# Mutations in a nanobody against ribosomal protein bL12

The target was large ribosomal subunit protein bL12 from Candidatus Hepatoplasma crinochetorum.

Target sequence: MAINIENFIKDLEEMKVADLNKLIKAIEEKFNVSAALQVSAQGQMGDGAENAEKTVVLKSPGENKLAVIKLVRDLLGLGLMEAKKFVDNGGNIKENISADEAEKVAAQFKEIGADVEIK

Starting nanobody, numbered sequentially like the target: QVQLVESGGGSVQPGESLRLSCQASGRSSSLDAMAWYRQAPGKQRELVARIVNSSFTLYGDSAWGRFTISRDNTRNTVYLQMTSLNVEDTAVYYCNGRRSSSYPGSGSAEYWGRGTQVTVSS

Backbone model:
Amino acid sequence: MAINIENFIKDLEEMKVADLNKLIKAIEEKFNVSAALQVSAQGQMGDGAENAEKTVVLKSPGENKLAVIKLVRDLLGLGLMEAKKFVDNGGNIKENISADEAEKVAAQFKEIGADVEIK
Amino acid sequence: QVQLVESGGGSVQPGESLRLSCQASGRSSSLDAMAWYRQAPGKQRELVARIVNSSFTLYGDSAWGRFTISRDNTRNTVYLQMTSLNVEDTAVYYCNGRRSSSYPGSGSAEYWGRGTQVTVSS
């Protein structure tokens, strides 16, 4: 049985927004493992072809350590003392994120003077 | 959503080692922090170890350098390697996972397992 793509798209266009949302969720649930593969393919960004596996690393908090601690608390949901220890040690702020997300996270830290690296 | 299931608990003698595992299902790779807590009879639940992403670990005082938290490459499993166990380590050990919340409308991004019993007795 061959699927007629033009007719399938037409049927999708006639669906109500609520019904379309239910269909999307059902597909995501059925293809839970396959959705991860599709996300990797969708992450194409020029020569990168990176599968959304960027990591943002805190190298140094710089001179505004308190602001960096607050940002780490907000992003990672850590307690104050945990965030302070993380900032003192350095480490991975976010892992397995897209290049676009990595740039946005890194920009937040750079804006307040922190030294971060995207790997 | 995310379910956490602990395993590896059991009964051991003082001085022995035990490795706990916490298997996560669902969107567990997005959990930014994973932790082990424990609760002994008549005591409050206390942090044993936390791992932030895959690079930063924090240990509670009760671990005394005897416990090691780690996370596998898929981020779906977190381990607690316990060595030199003593009777004071007897407790229910719980796996905890947190997803960072950059979304202000969501109140909850914390998940708990049902716990696994560790008993250290001679």

All structures and effects described here were predictions from a structural model, unverified by measurement.

## Tyrosine in place of Ser54

The binder's Ser54, in CDR2, hydrogen-bonded to the target's Glu95 through both side chain and backbone. With tyrosine, predicted binding was far looser than in the template, the best design so far. No reliable pose emerged, perhaps because the ring could not reproduce serine's short-range bond.

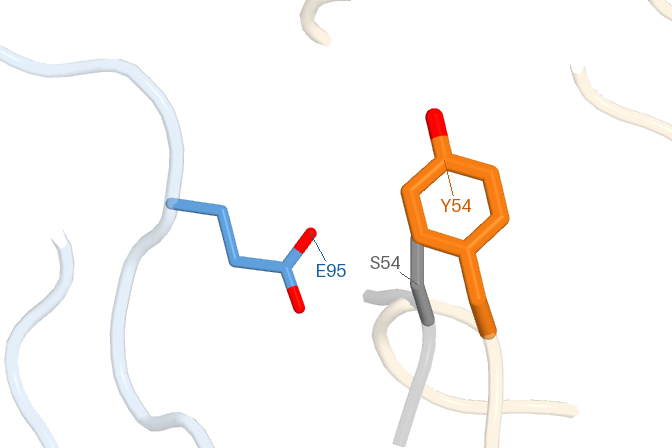
Tyrosine in place of Ser54 beside Glu95, with the old side chain gray, the new one orange and target residues blue. Here and below, any dashes link polar atoms that lie close in one sampled model; only those that persist from model to model count as bonds in the text.

## Leucine in place of Asn53, tryptophan in place of Leu58, methionine in place of Ser100

Asn53 hydrogen-bonded to the target's backbone at Asn92 and Ile93, Leu58 lay against its Glu82 and Lys85, and Ser100 bonded to its Leu75 backbone and Lys94. This candidate was predicted to bind far worse. It had no dependable pose. Losing the amide at 53 was one plausible cause among three.

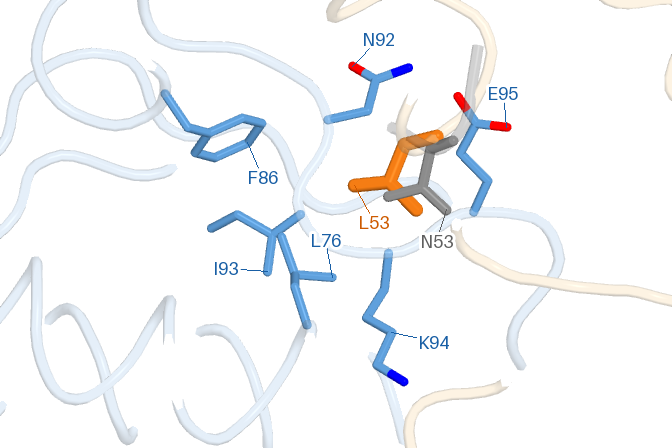
Leucine in place of Asn53, near target Asn92, Ile93 and Glu95.

## Asparagine in place of Ser54, methionine in place of Ser55

These serines bonded to the target's Glu95 and Asn92 backbone, respectively. The candidate lost much of its predicted affinity. Its placement was uncertain; larger residues may have crowded this target strand.

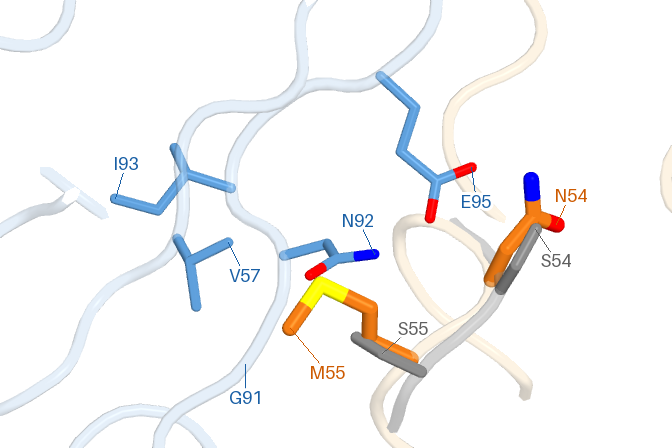
Asparagine in place of Ser54 and methionine in place of Ser55, near target Asn92 and Glu95.

## Alanine in place of Ser100

Ser100, in CDR3, touched the target's Leu76 besides bonding to Leu75 and Lys94. With alanine present, the modelled hold tightened, and this candidate became the template. In a shifted pose, Ala100 packed against Leu75 and bonded to Lys94 through its backbone, while the binder's Asp32, Arg50 and Asn53 gained packing. A methyl group probably suited the neighbouring leucines better than a hydroxyl.

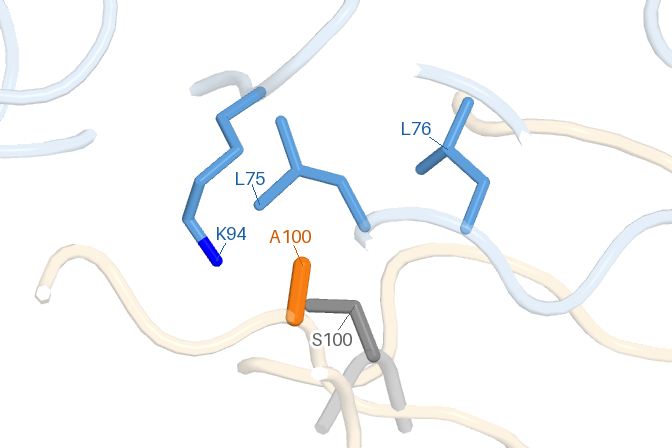
Alanine in place of Ser100, near target Leu75, Leu76 and Lys94.

## Phenylalanine in place of Asn53

Alongside its hydrogen bonds, Asn53 now rested against the target's Asn92 and Glu95. Predicted affinity with phenylalanine stood far below the template's. No convincing pose was found, consistent with a ring being unable to bond to the target's backbone.

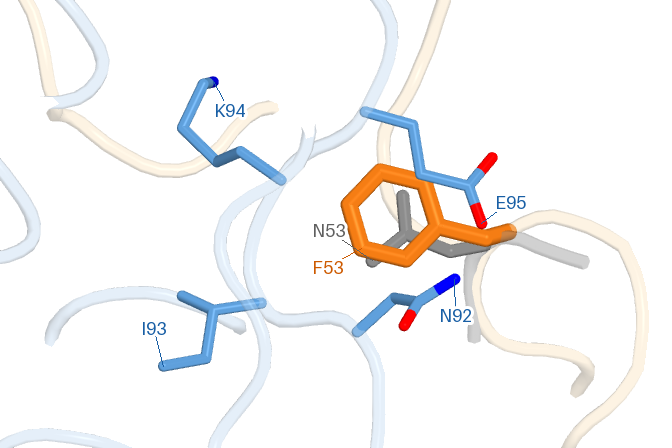
Phenylalanine in place of Asn53, beside target Asn92 through Glu95.

## Lysine in place of Asn53, glutamine in place of Tyr103, valine in place of Ser108

Asn53 gripped the target's strand, whereas Tyr103 only grazed its Lys104 and Gln108, and Ser108 its Asp74, Leu75 and Gly77. The outcome was a large predicted loss of binding. The pose was unresolved. Asn53 had the most contacts to lose, making its replacement the leading suspect.

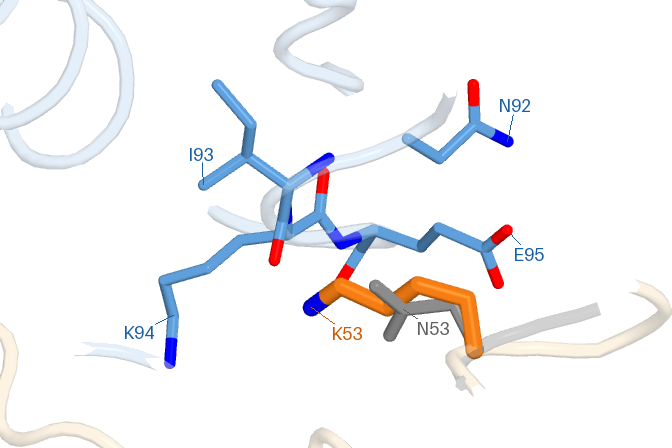
Lysine in place of Asn53, beside target Asn92 through Glu95.

## Leucine in place of Val52, glycine in place of Ser54

Val52 sat against the target's Phe86, and Ser54 held its Glu95. This candidate was modelled as far looser than the template. It yielded no trustworthy pose; extra bulk at 52 or the missing hydroxyl at 54 could have been responsible.

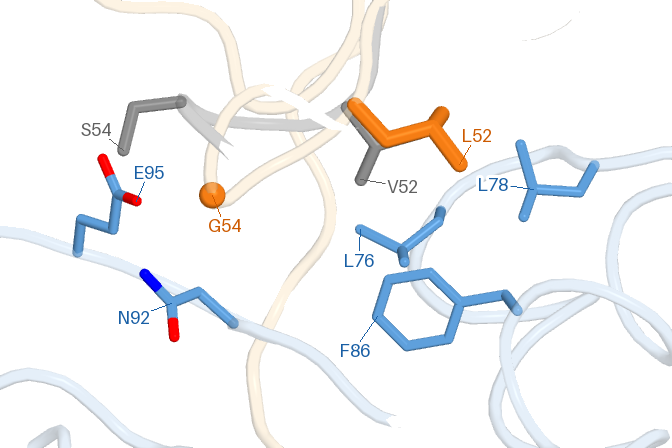
Leucine in place of Val52 and glycine in place of Ser54, near target Phe86 and Glu95.

## Isoleucine in place of Arg98, threonine in place of Ser101

Arg98 bonded to the backbone of the target's Gly77, while Ser101 brushed its Leu75. The candidate was predicted to bind better, and both mutations were carried forward. As the pose moved, Thr101 packed on Leu75 and formed a backbone-to-backbone bond with it, while Ile98 lay lightly against Leu76, Gly77 and Leu78. Ala100 lost its Leu75 contact. Branched side chains plausibly suited this leucine-rich surface, though neither mutation was tested alone.

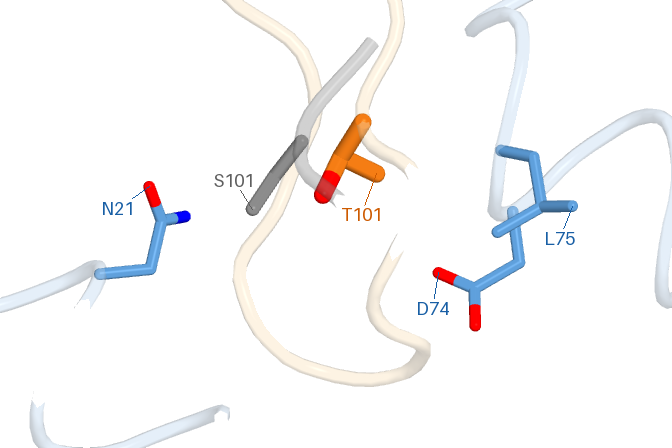
Threonine in place of Ser101, near target Asp74 and Leu75.

## Tyrosine in place of Phe56, glutamine in place of Ser102, phenylalanine in place of Pro104

Phe56 covered the target's Lys85, Phe86 and Asn89; Ser102 bonded to its Glu101 and Gln108; Pro104 touched its Leu75 and Gln108. The candidate lost predicted affinity heavily. With no credible pose, the cause stayed open, although all three mutations added bulk at existing contacts.

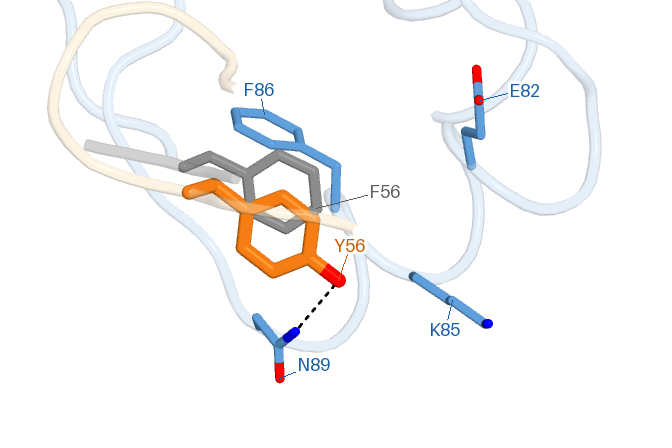
Tyrosine in place of Phe56, near target Lys85, Phe86 and Asn89.

## Glycine in place of Thr101

Thr101 both packed against and bonded to the target's Leu75. With glycine, the computed hold loosened. The backbone bond survived but the packing vanished, and the binder's Ser102 and Pro104 each lost a contact in the shifted pose. Threonine's side chain had probably helped steady the loop.

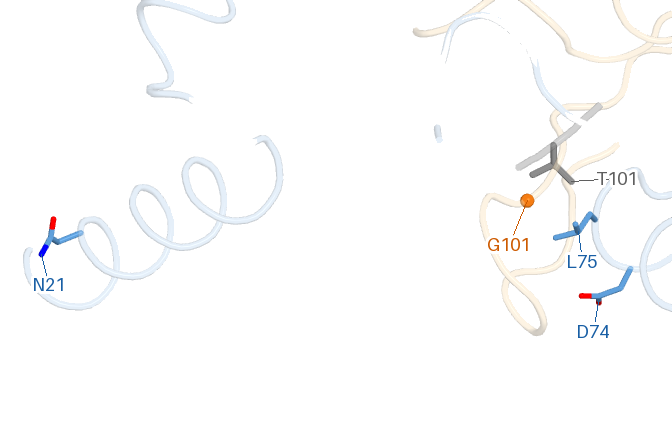
Glycine in place of Thr101, near target Asp74 and Leu75.

## Valine in place of Ala33, isoleucine in place of Ser102, histidine in place of Ser108

Ala33, in CDR1, had no lasting contact, Ser102 bonded to the target's Glu101 and Gln108, and Ser108 skimmed its Asp74 through Gly77. Predicted affinity stood above the template's, and all three mutations were retained.

Val33 reached the target's Leu76. Ile102 packed against Lys94, Glu101 and Val105, keeping the backbone bond to Gln108. His108 bonded to the Asp74 backbone and rested on Gly77. The pose shifted, bringing Ile98 onto Leu76 and Ala100 back onto Leu75, while Thr101 lost its backbone bond. Fuller coverage of nonpolar surface likely helped, but no single mutation could be credited.

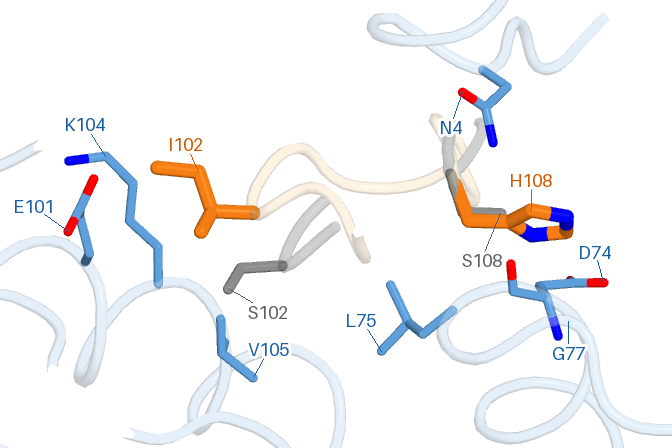
Isoleucine in place of Ser102 and histidine in place of Ser108, near target Asp74, Gly77, Glu101 and Val105.

## Leucine in place of Ser28, aspartate in place of Leu58, glycine in place of Thr101

Ser28 made no persistent contact, Leu58 lay against the target's Glu82 and Lys85, and Thr101 now only grazed its Leu75. The result was a large loss of predicted binding. Asp58 formed a salt bridge with Lys85, while Leu28 and Gly101 contributed little contact. The accompanying shift may have been costly, since it broke the salt bridge between the binder's framework Arg75 and the target's Glu95.

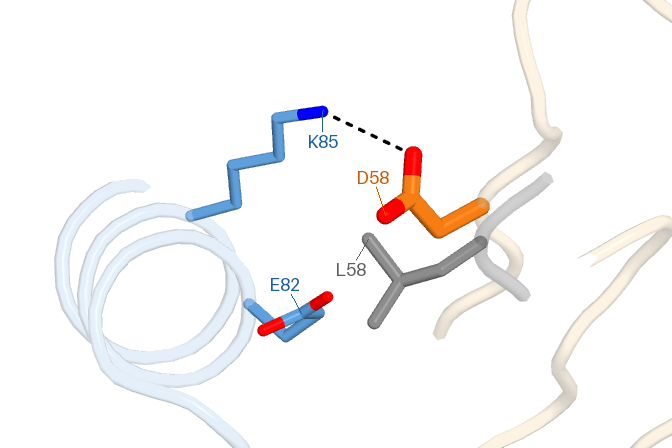
Aspartate in place of Leu58, beside target Glu82 and Lys85.

## Aspartate in place of Leu58

Here only Leu58, with its packing on the target's Glu82 and Lys85, changed. Predicted binding was looser than the template's, though less severely than with the triple mutation. The Lys85 salt bridge formed again, but the pose moved and Val33 and Ile98 left the target's Leu76. An exposed ion pair probably could not repay the lost packing, especially with negatively charged Glu82 nearby.

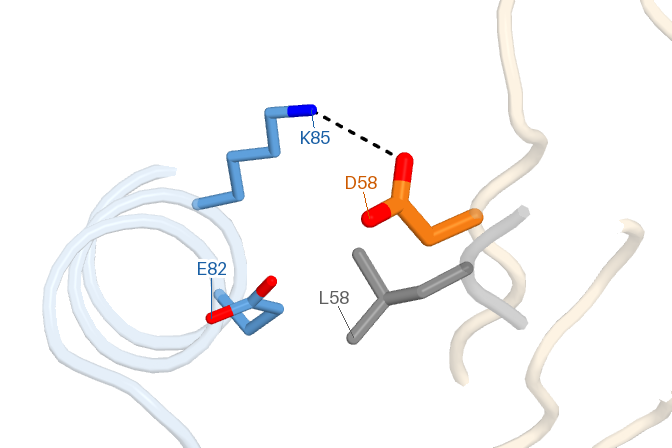
Aspartate alone in place of Leu58, beside target Glu82 and Lys85.

## Methionine in place of Val33

Val33 packed against the target's Leu76. The methionine candidate was predicted to bind worse. Met33 kept that contact, but Ile98 lost it, and Ala100 slid from Leu75 to Leu76, giving up its Lys94 bond. The longer side chain may have displaced CDR3.

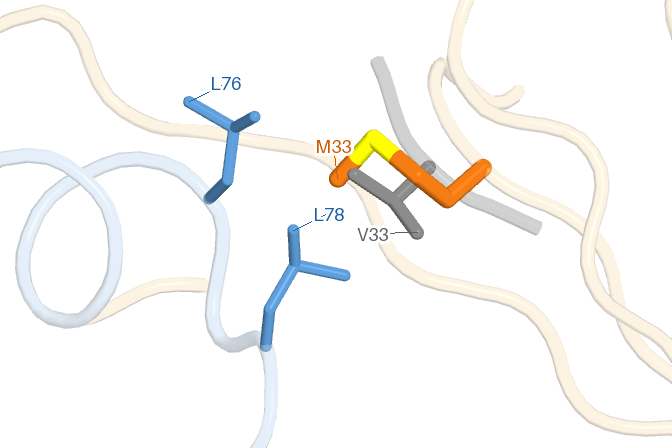
Methionine in place of Val33, near target Leu76 and Leu78.

## Serine in place of Pro104, serine in place of His108

Pro104 touched the target's Gln108, and His108 engaged its Asp74 and Gly77. This candidate lost modelled affinity. Ser104 bonded to Asp74, but Ser108 made no steady contact, and Ile98 and Ala100 slipped as in the preceding candidate. Losing either histidine's reach or proline's rigidity could have explained the decline.

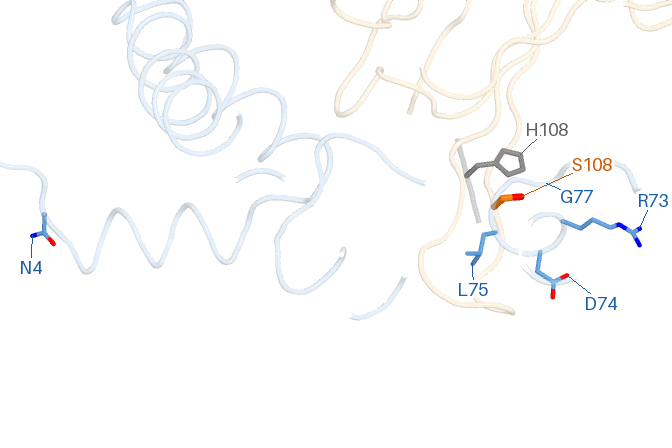
Serine in place of His108, near target Asp74 and Gly77.

## Glutamate in place of Asp32

Asp32 packed against the target's Lys94 and formed a salt bridge with it. With glutamate, the predicted hold loosened. The bridge persisted without the packing, and Ile98 and Ala100 slipped again. Since the charge was unchanged, side-chain length probably mattered.

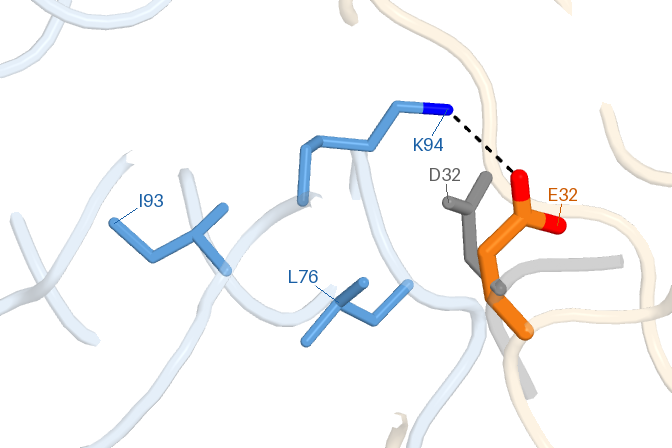
Glutamate in place of Asp32, beside target Lys94.

## Lysine in place of Asn53

Asn53 still bonded to the target's backbone at Asn92 and Ile93. Computed affinity with lysine alone stood far below the template's. No reliable pose emerged despite the nearby opposite charge of Glu95, suggesting that the short amide's geometry was what counted.

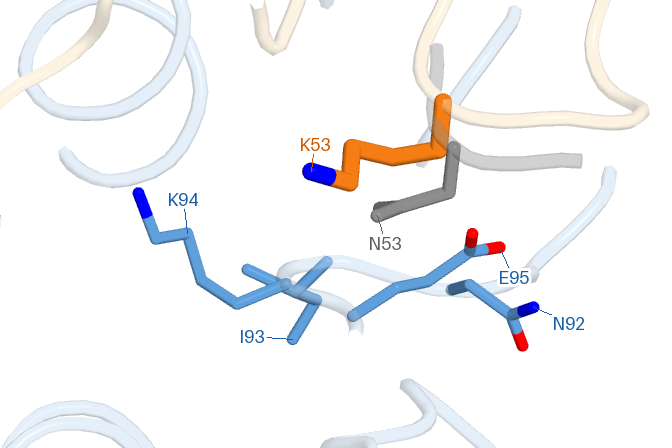
Lysine alone in place of Asn53, beside target Asn92 through Glu95.

## The resulting design and what bL12 wanted

The best design carried Val33, Ile98, Ala100, Thr101, Ile102 and His108. It had a confidently modelled interface and was predicted to bind far better than the starting nanobody.

Final sequence: QVQLVESGGGSVQPGESLRLSCQASGRSSSLDVMAWYRQAPGKQRELVARIVNSSFTLYGDSAWGRFTISRDNTRNTVYLQMTSLNVEDTAVYYCNGIRATIYPGSGHAEYWGRGTQVTVSS

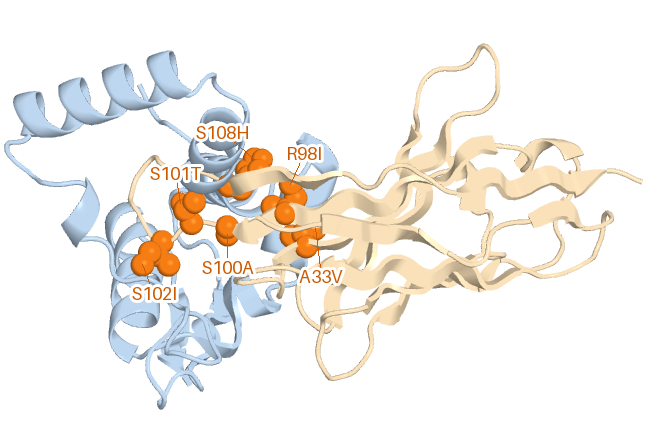
The final complex, with the target pale blue, the binder pale orange and side chains differing from the start as orange spheres.

Along the target's Asn92 to Glu95 strand, the predictions favored short polar binder residues: Asn53 for the backbone, Ser54 for Glu95 and Asp32 for Lys94. Every candidate that altered position 53 or 54 fared far worse.

Around the target's Leu75 and Leu76, they favored compact, largely nonpolar side chains, namely Val33, Ile98, Ala100 and Thr101, flanked by Ile102 against Val105 and His108 reaching the Asp74 backbone. Only Ala100 was introduced alone. The binder's Val52, Phe56 and Leu58 covered the helix bearing Glu82, Lys85 and Phe86, while its Arg50 and Arg75 paired with the target's Glu82 and Glu95.

The predictions argued against lengthening residues 32 or 33, removing the side chain at 101, and trading leucine's packing at 58 for a salt bridge.